# A minibinder against Armadillidium 15-hydroxyprostaglandin dehydrogenase

The target was the NAD(+)-dependent 15-hydroxyprostaglandin dehydrogenase of Armadillidium nasatum, and the sequence used may be just one domain of it. The site comprised an exposed strand edge, a neighbouring helix and nearby loops.

Target sequence: MDFKNKVVLVTGGARGIGKAVAKIFLERGAKVSICDINIEEGAKTLQEFKEKFDENNVIFSQCDVSKDEDFEAVYNECENQFNGLDILVNNAGILHKDLKKMEAVNFVRI

Starting binder, 86 residues: SSLSTGYLEAVVEVGPNGEISDLLPVLEDIVENISGNSFFGEVISSFDEDFADLPEDREIYSVDKDLELEGNKATITFLFEYEEED

The two are predicted to dock like this:
Amino acid sequence: MDFKNKVVLVTGGARGIGKAVAKIFLERGAKVSICDINIEEGAKTLQEFKEKFDENNVIFSQCDVSKDEDFEAVYNECENQFNGLDILVNNAGILHKDLKKMEAVNFVRI
Amino acid sequence: SSLSTGYLEAVVEVGPNGEISDLLPVLEDIVENISGNSFFGEVISSFDEDFADLPEDREIYSVDKDLELEGNKATITFLFEYEEED
């Protein structure tokens, strides 16, 4: 599937699962906005993506997603730079360091 | 050493003019790329500051993965166990 006309926002996109998701969408030709609270990791990932993909297809914004004004600013940047937003990727993780093998973790369920 | 449990979730949502099922090839690719052991260790460390400086070859045991589509959303989940130093 070709995503040339799709705009994707990935929260937590500087590292980990968000970076992996962002990379896959970029490989498929999407325009991708990544946001992350960590500026240094975001700048590194942005530079990496600009070297590997079309530099006009990726942007980075610092964002604390728990703050509505930060998220709104990222959303507005997608409108300004990429003319919209089609796909949103939200990422989360929970690590239970004290749990034994075989014990269930708390999930966000569908 | 001991074993700990982790959970990762990615929720992908399309706007009102999109169909989430059209993303299925990308969603499957995401599931496959994240399941790799060397990359999975890096993913885990991004959700836990205590893992920030962990070796890239951290042993991961059991990776259960799920992809579920409902409405305009797809939810990708990973349930895994990893070795933790005492």

All structures and outcomes were computed rather than measured, with each effect drawn from a comparison of modelled interfaces. Each variant was made from, and judged against, the working design, meaning the best binder so far.

At the start, binder strand 1 paired with the target's backbone from Asp86 to His96. Helix 1 lay against the target helix running through Ile17 to Arg28, and helix 2 sat near the target's Arg15 and Gly16.

## The two helices and adjoining loops

Asp29Glu with Phe47Asp came out about level in the prediction and was not kept. In helix 1, Glu29 preserved the salt bridge to target Arg28. In helix 2, Phe47 had covered target Ile17, Ala92 and Gly93, whereas Asp47 touched only Gly16. The binder shifted, bringing its Leu8 against target Ile17 but breaking its Thr5 backbone bond to target His96.

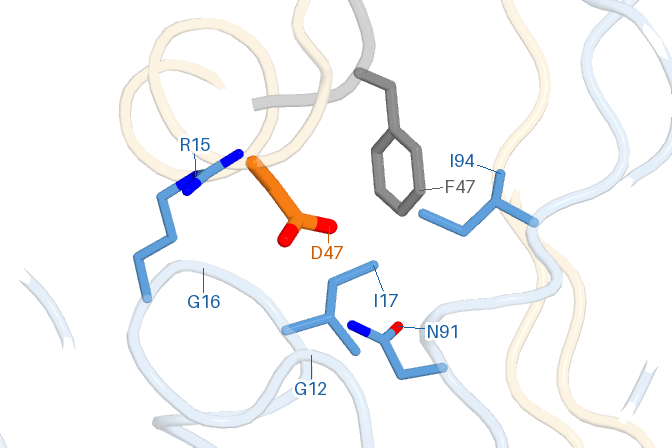
Phe47Asp near target Gly16 and Ile17, with the old binder laid onto the new pose; the old side chain is gray, the new one orange and target residues blue. Dashes in these pictures mark polar contacts in a single prediction; the text goes by what most predictions agree on, which may be fewer bonds.

Asp22Ile with Asp50Gln gave a large predicted loss and no reliable placement of the binder. Asp22 in helix 1 had only grazed target Met1 and Phe3, and Asp50, in the loop after helix 2, had only grazed Lys97. Such faint contacts did not explain the result.

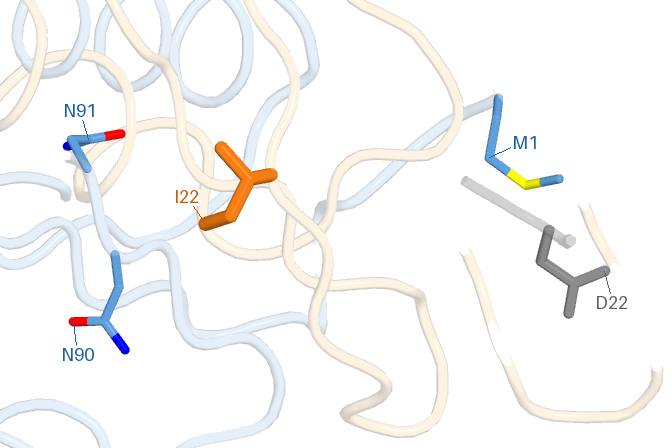
Asp22Ile with target Met1, Asn90 and Asn91, the variant laid onto the earlier design's pose.

Phe47Asp with Asp48Phe came out ahead in the prediction and became the working design. Asp47 hydrogen-bonded to the backbone of target Ile17, near the start of a helix, where free amides often welcome a carboxylate. Asp48 had touched only target Leu95, but Phe48 spread across Gly93, Ile94 and Leu95. Binder Glu49 also gained a salt bridge to target Arg15. The exchange plausibly suited both surfaces, though neither mutation was tested alone.

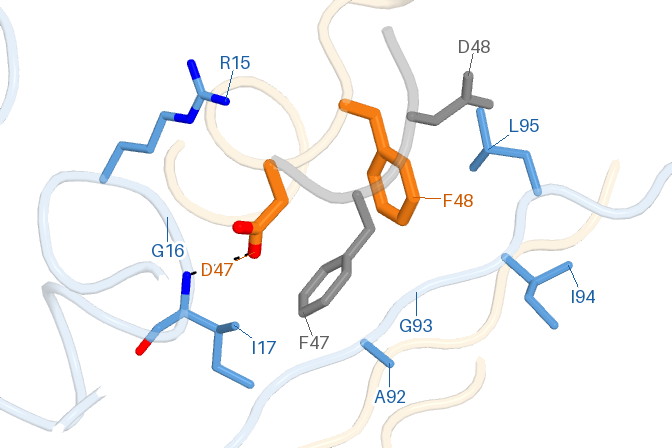
Phe47Asp and Asp48Phe beside target Arg15 to Ile17 and Ala92 to Leu95.

## The paired strand and the helical contacts

Glu13Asp with Ser46Asn produced a predicted loss. In strand 1, the shorter Asp13 kept the backbone bond to target Leu88, but its side chain left that residue for Phe107. In helix 2, Ser46 had hydrogen-bonded to the backbone of target Gly16, while Asn46 bonded through its own backbone to Arg15 and rested against it. Either rearrangement could have been responsible.

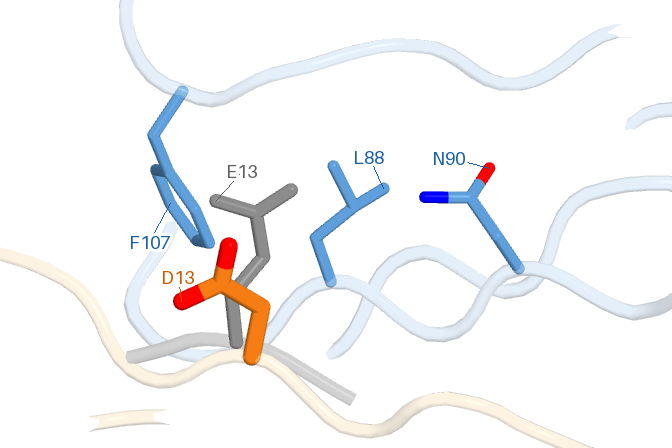
Glu13Asp among target Leu88, Asn90 and Phe107.

Asp29Glu with Ser46Gly left the prediction essentially unchanged, so the working design stood. Glu29 again matched aspartate's contacts, lying on target Ile24 and pairing with Arg28. Gly46 traded serine's bond to target Gly16 for a backbone bond to Arg15, suggesting that the hydroxyl was dispensable. Binder Val11 reached target Phe107, while binder Asn33 left target Ile24.

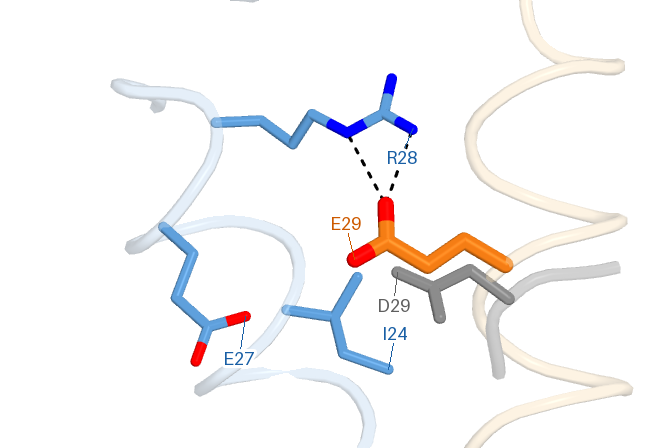
Asp29Glu beside target Ile24, Glu27 and Arg28.

Ile30Asp with Val63Trp fell far behind in the prediction, leaving the binding position uncertain. Ile30 in helix 1 had nestled against target Val21 and Ile24, a greasy patch where burying a charge would be costly. Val63 in strand 2 had no consistent target contact, but a bulky tryptophan there might have disturbed the binder's fold.

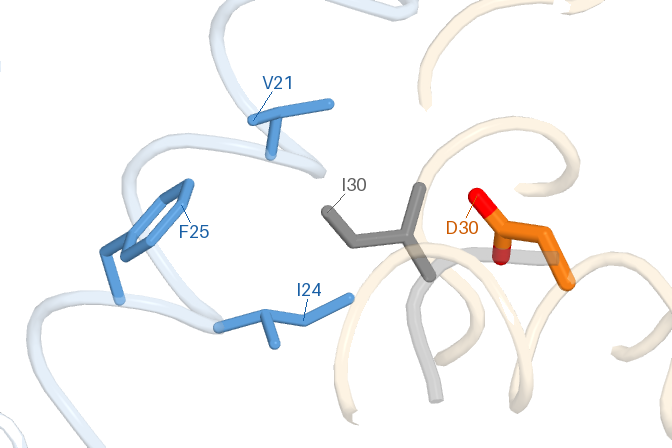
Ile30Asp with target Val21, Ile24 and Phe25, the variant laid onto the earlier design's pose.

Glu49Arg with Phe51Gln, both in the loop after helix 2, brought a predicted loss. Reversing the charge at position 49 removed its salt bridge to target Arg15, and polar Gln51 only brushed the target Leu95 that phenylalanine had covered. The binder moved, and its Asp47 and Asp50 paired with Arg15 instead. However, binder Thr5, Tyr7 and Glu9 lost their backbone bonds to the target strand, which probably outweighed the new charge pairs.

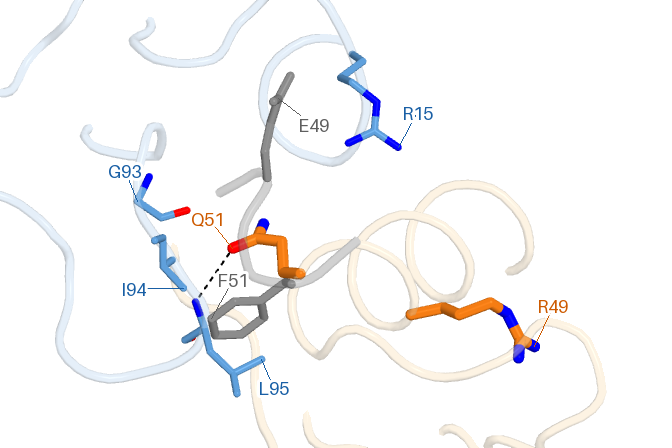
Phe51Gln and Glu49Arg near target Arg15 and Gly93 to Leu95.

## Strand 1 and its surroundings

The combination of Thr5Ser, Val14Pro, Ser38Lys and Tyr61Glu came out behind in the prediction. Ser5 retained the backbone bond to target His96 and added contact with Met102. Position 14 still just skimmed target Asp86 and Ile87, and positions 38 and 61 had no lasting target contact either way. Binder Asp47 stopped packing against target Ile17, and binder Glu49 lost its bridge to target Arg15, so the cost may have been indirect.

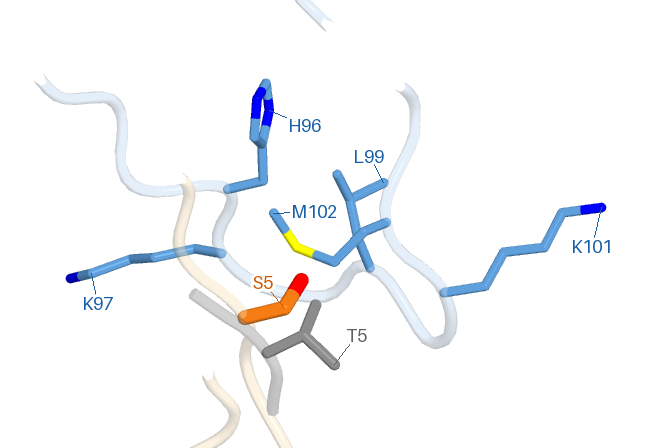
Thr5Ser near target His96, Lys97 and Met102.

A variant carrying Glu13Val, Gly15Tyr, Ile34Phe and Tyr82Ile also showed a predicted loss. The strand pairing slipped by two residues: Val13 bonded to target Asn90 rather than Leu88, and Tyr15 to Leu88 rather than Asp86. The backbone bonds from binder Thr5, Tyr7 and Glu9 disappeared. Phe34 kept isoleucine's contacts with target Ile17 and Ala20, but Ile82 lost tyrosine's hold on target Leu95. The shorter pairing was a likely cause, though no single mutation could be blamed.

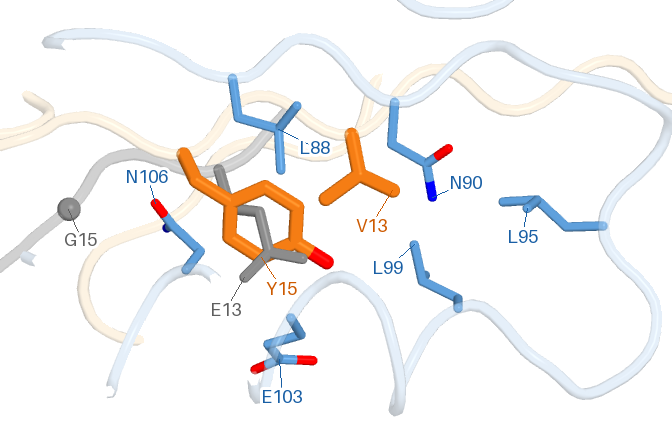
Gly15Tyr and Glu13Val near target Leu88 and Asn90, with the old binder laid onto the new pose.

Val11Thr with Asp29Pro led to a large predicted loss. Thr11 kept the strand bond to target Asn90 and added another hydrogen bond to its backbone. Pro29, however, gave up the contacts with target Ile24 and Arg28, and proline tends to distort a helix. The binder shifted, and its Thr5 and Tyr7 came unpaired from the target strand.

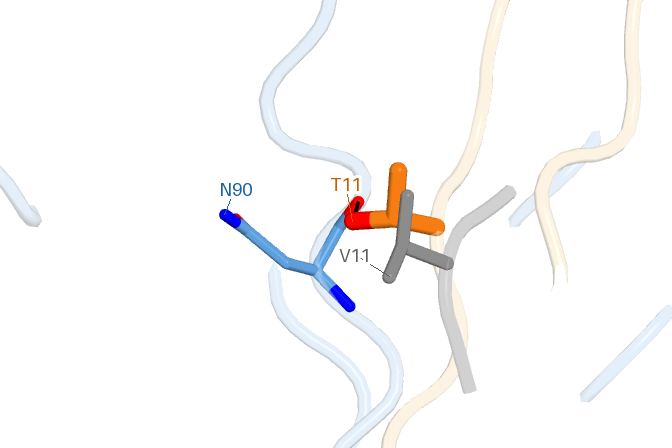
Val11Thr beside target Asn90.

Together, Tyr7Trp, Val11Leu, Val14Tyr and Ile30Phe finished far behind in the prediction, with no trustworthy docking. Tyr7 and Val11 had paired with target Ile94 and Asn90, Val14 had lain at the fringe near target Asp86 and Ile87, and Ile30 had met target Val21 and Ile24. All four side chains grew, so crowding was a plausible explanation.

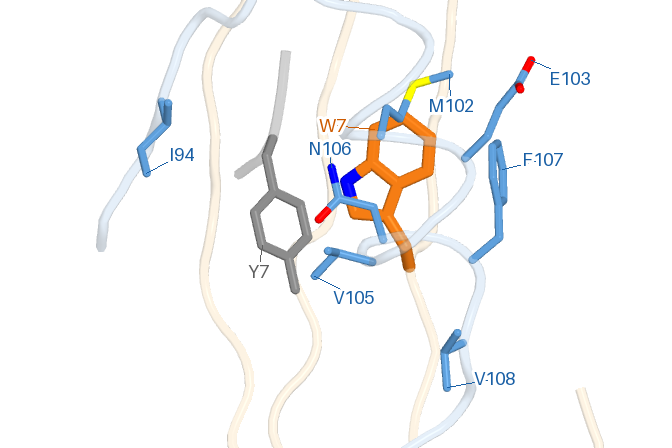
Tyr7Trp with target Ile94, Met102 and Phe107, the variant laid onto the earlier design's pose.

## Hydrophobic contacts and nearby charges

Leu8Ile, Asp29Glu, Val43Ile and Phe51Leu together yielded a predicted gain, and all four entered the working design. Each kept its predecessor's target partners: Ile8 lay on Ile17, Glu29 on Ile24 with a bridge to Arg28, Ile43 on Gly16 and Ile17, and Leu51 on Leu95. The contacts therefore did not account for the gain. A closer fit was possible, as was a steadier fold, since isoleucine suits strands and glutamate suits helices.

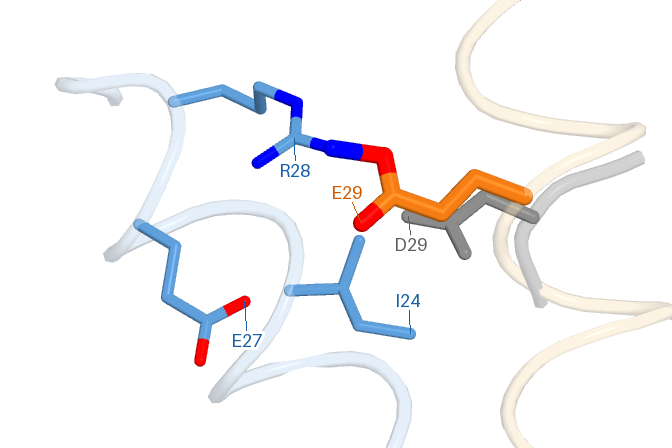
Asp29Glu with target Ile24, Glu27 and Arg28.

Val11Leu with Ser46Trp came out behind in the prediction. Leu11 kept both the backbone bond to target Asn90 and the contact with Phe107. Trp46 exchanged the bond to target Gly16 for one to Arg15 and leaned on that arginine, much as asparagine had. Because glycine had been tolerated, bulk at position 46 seemed a likelier problem than the missing hydroxyl, although leucine may also have suited the strand less well.

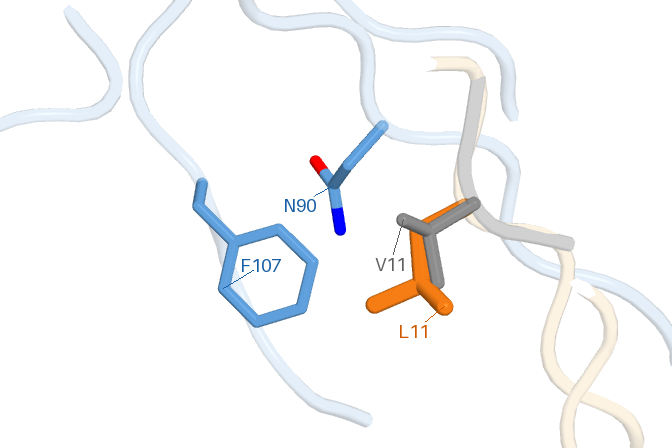
Val11Leu between target Asn90 and Phe107.

Val11Ile, Gly15Leu, Leu23Met and Phe48Asn caused a large predicted loss, and the binder could not be placed with confidence. Val11 and Gly15 had paired with target Asn90 and Asp86, and Leu23 had rested on target Phe3 and Ile87. Asn48 replaced the ring covering target Gly93 to Leu95 with a small polar group, one of several possible causes.

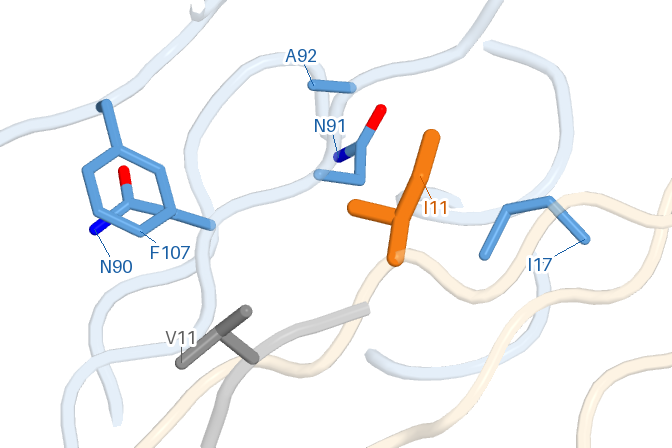
Val11Ile with target Asn90, Ala92 and Phe107, the variant laid onto the earlier design's pose.

The prediction put Val14Ala, Asp22Leu, Glu29Lys and Phe78His far behind, without a dependable binding position. Val14 had been only marginally in touch with target Asp86, Ile87 and Ile110, as had Asp22 with target Met1. Lys29 put a positive charge where glutamate had paired with target Arg28, and His78 made a strand 3 contact with target Ile17 more polar. Both changes could have contributed.

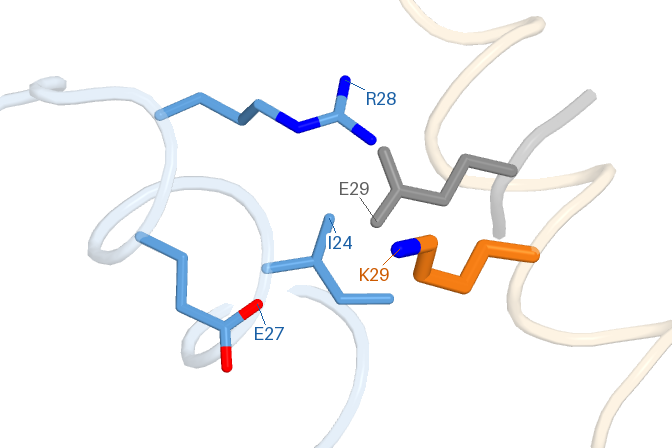
Glu29Lys near target Ile24, Glu27 and Arg28.

Glu13Asp with Glu29Gln gave another large predicted loss and an unresolved placement. Glu13 had paired with target Leu88, and aspartate is generally a poorer strand former. Gln29 kept glutamate's size but could not form its salt bridge to target Arg28. Since Glu13Asp had appeared in an earlier loss, the missing charge could not take all the blame with certainty.

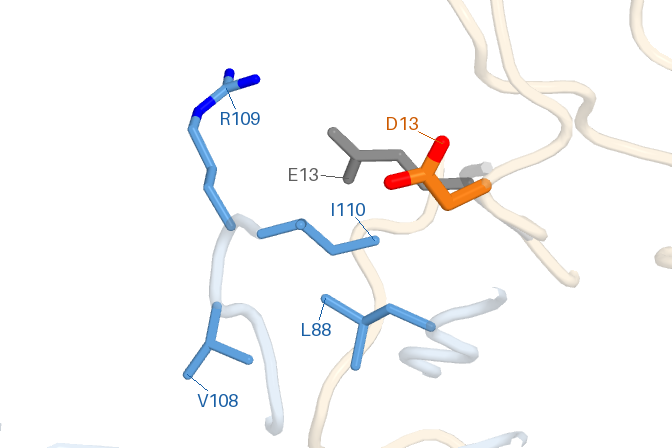
Glu13Asp with target Leu88 and Val108 to Ile110, the variant laid onto the earlier design's pose.

Val12Thr with Phe48Tyr ended far behind in the prediction, and no convincing complex emerged. Val12 had sat against target Val89, and Phe48 against target Gly93 to Leu95. Each mutation introduced a hydroxyl at a largely nonpolar contact, where it may have lacked a hydrogen-bonding partner.

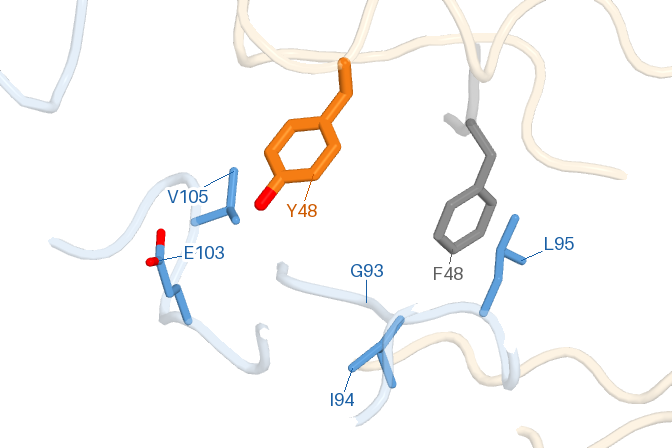
Phe48Tyr with target Gly93, Ile94 and Leu95, the variant laid onto the earlier design's pose.

## The whole interface

The best design overall carried Leu8Ile, Asp29Glu, Val43Ile, Phe47Asp, Asp48Phe and Phe51Leu. It showed a large predicted gain over the start and a confidently modelled interface.

Final binder: SSLSTGYIEAVVEVGPNGEISDLLPVLEEIVENISGNSFFGEIISSDFEDLADLPEDREIYSVDKDLELEGNKATITFLFEYEEED

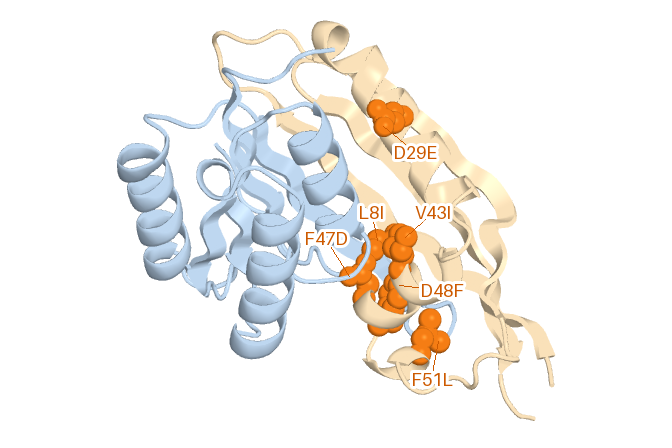
The final complex, with the target pale blue, the binder pale orange and side chains that differ from the start as orange spheres.

The predictions favored an unbroken strand pairing, with binder positions 5, 7, 9, 11, 13 and 15 bonded to target His96, Ile94, Ala92, Asn90, Leu88 and Asp86. Hydrophobic side chains flanked it. Binder Ile8, Ile34, Ile43, Ile44 and Phe78 gathered around target Ile17, and binder Phe48, Leu51, Phe80 and Tyr82 around target Leu95. Binder Val12 met target Val89, while binder Leu23, Val26 and Ile30 covered the patch formed by target Phe3, Val21, Ile24, Phe25 and Ile87.

Among polar positions, the predictions favored an acid at binder position 29 facing target Arg28, a small residue at 46, and Asp47 against the backbone of target Ile17, alongside Phe48. They disfavored variants that put polar groups on the nonpolar patches, removed the acid at 29 or 22, or added bulk or proline along strand 1 and helix 1. Because every variant combined mutations, these preferences remained inferences about individual positions.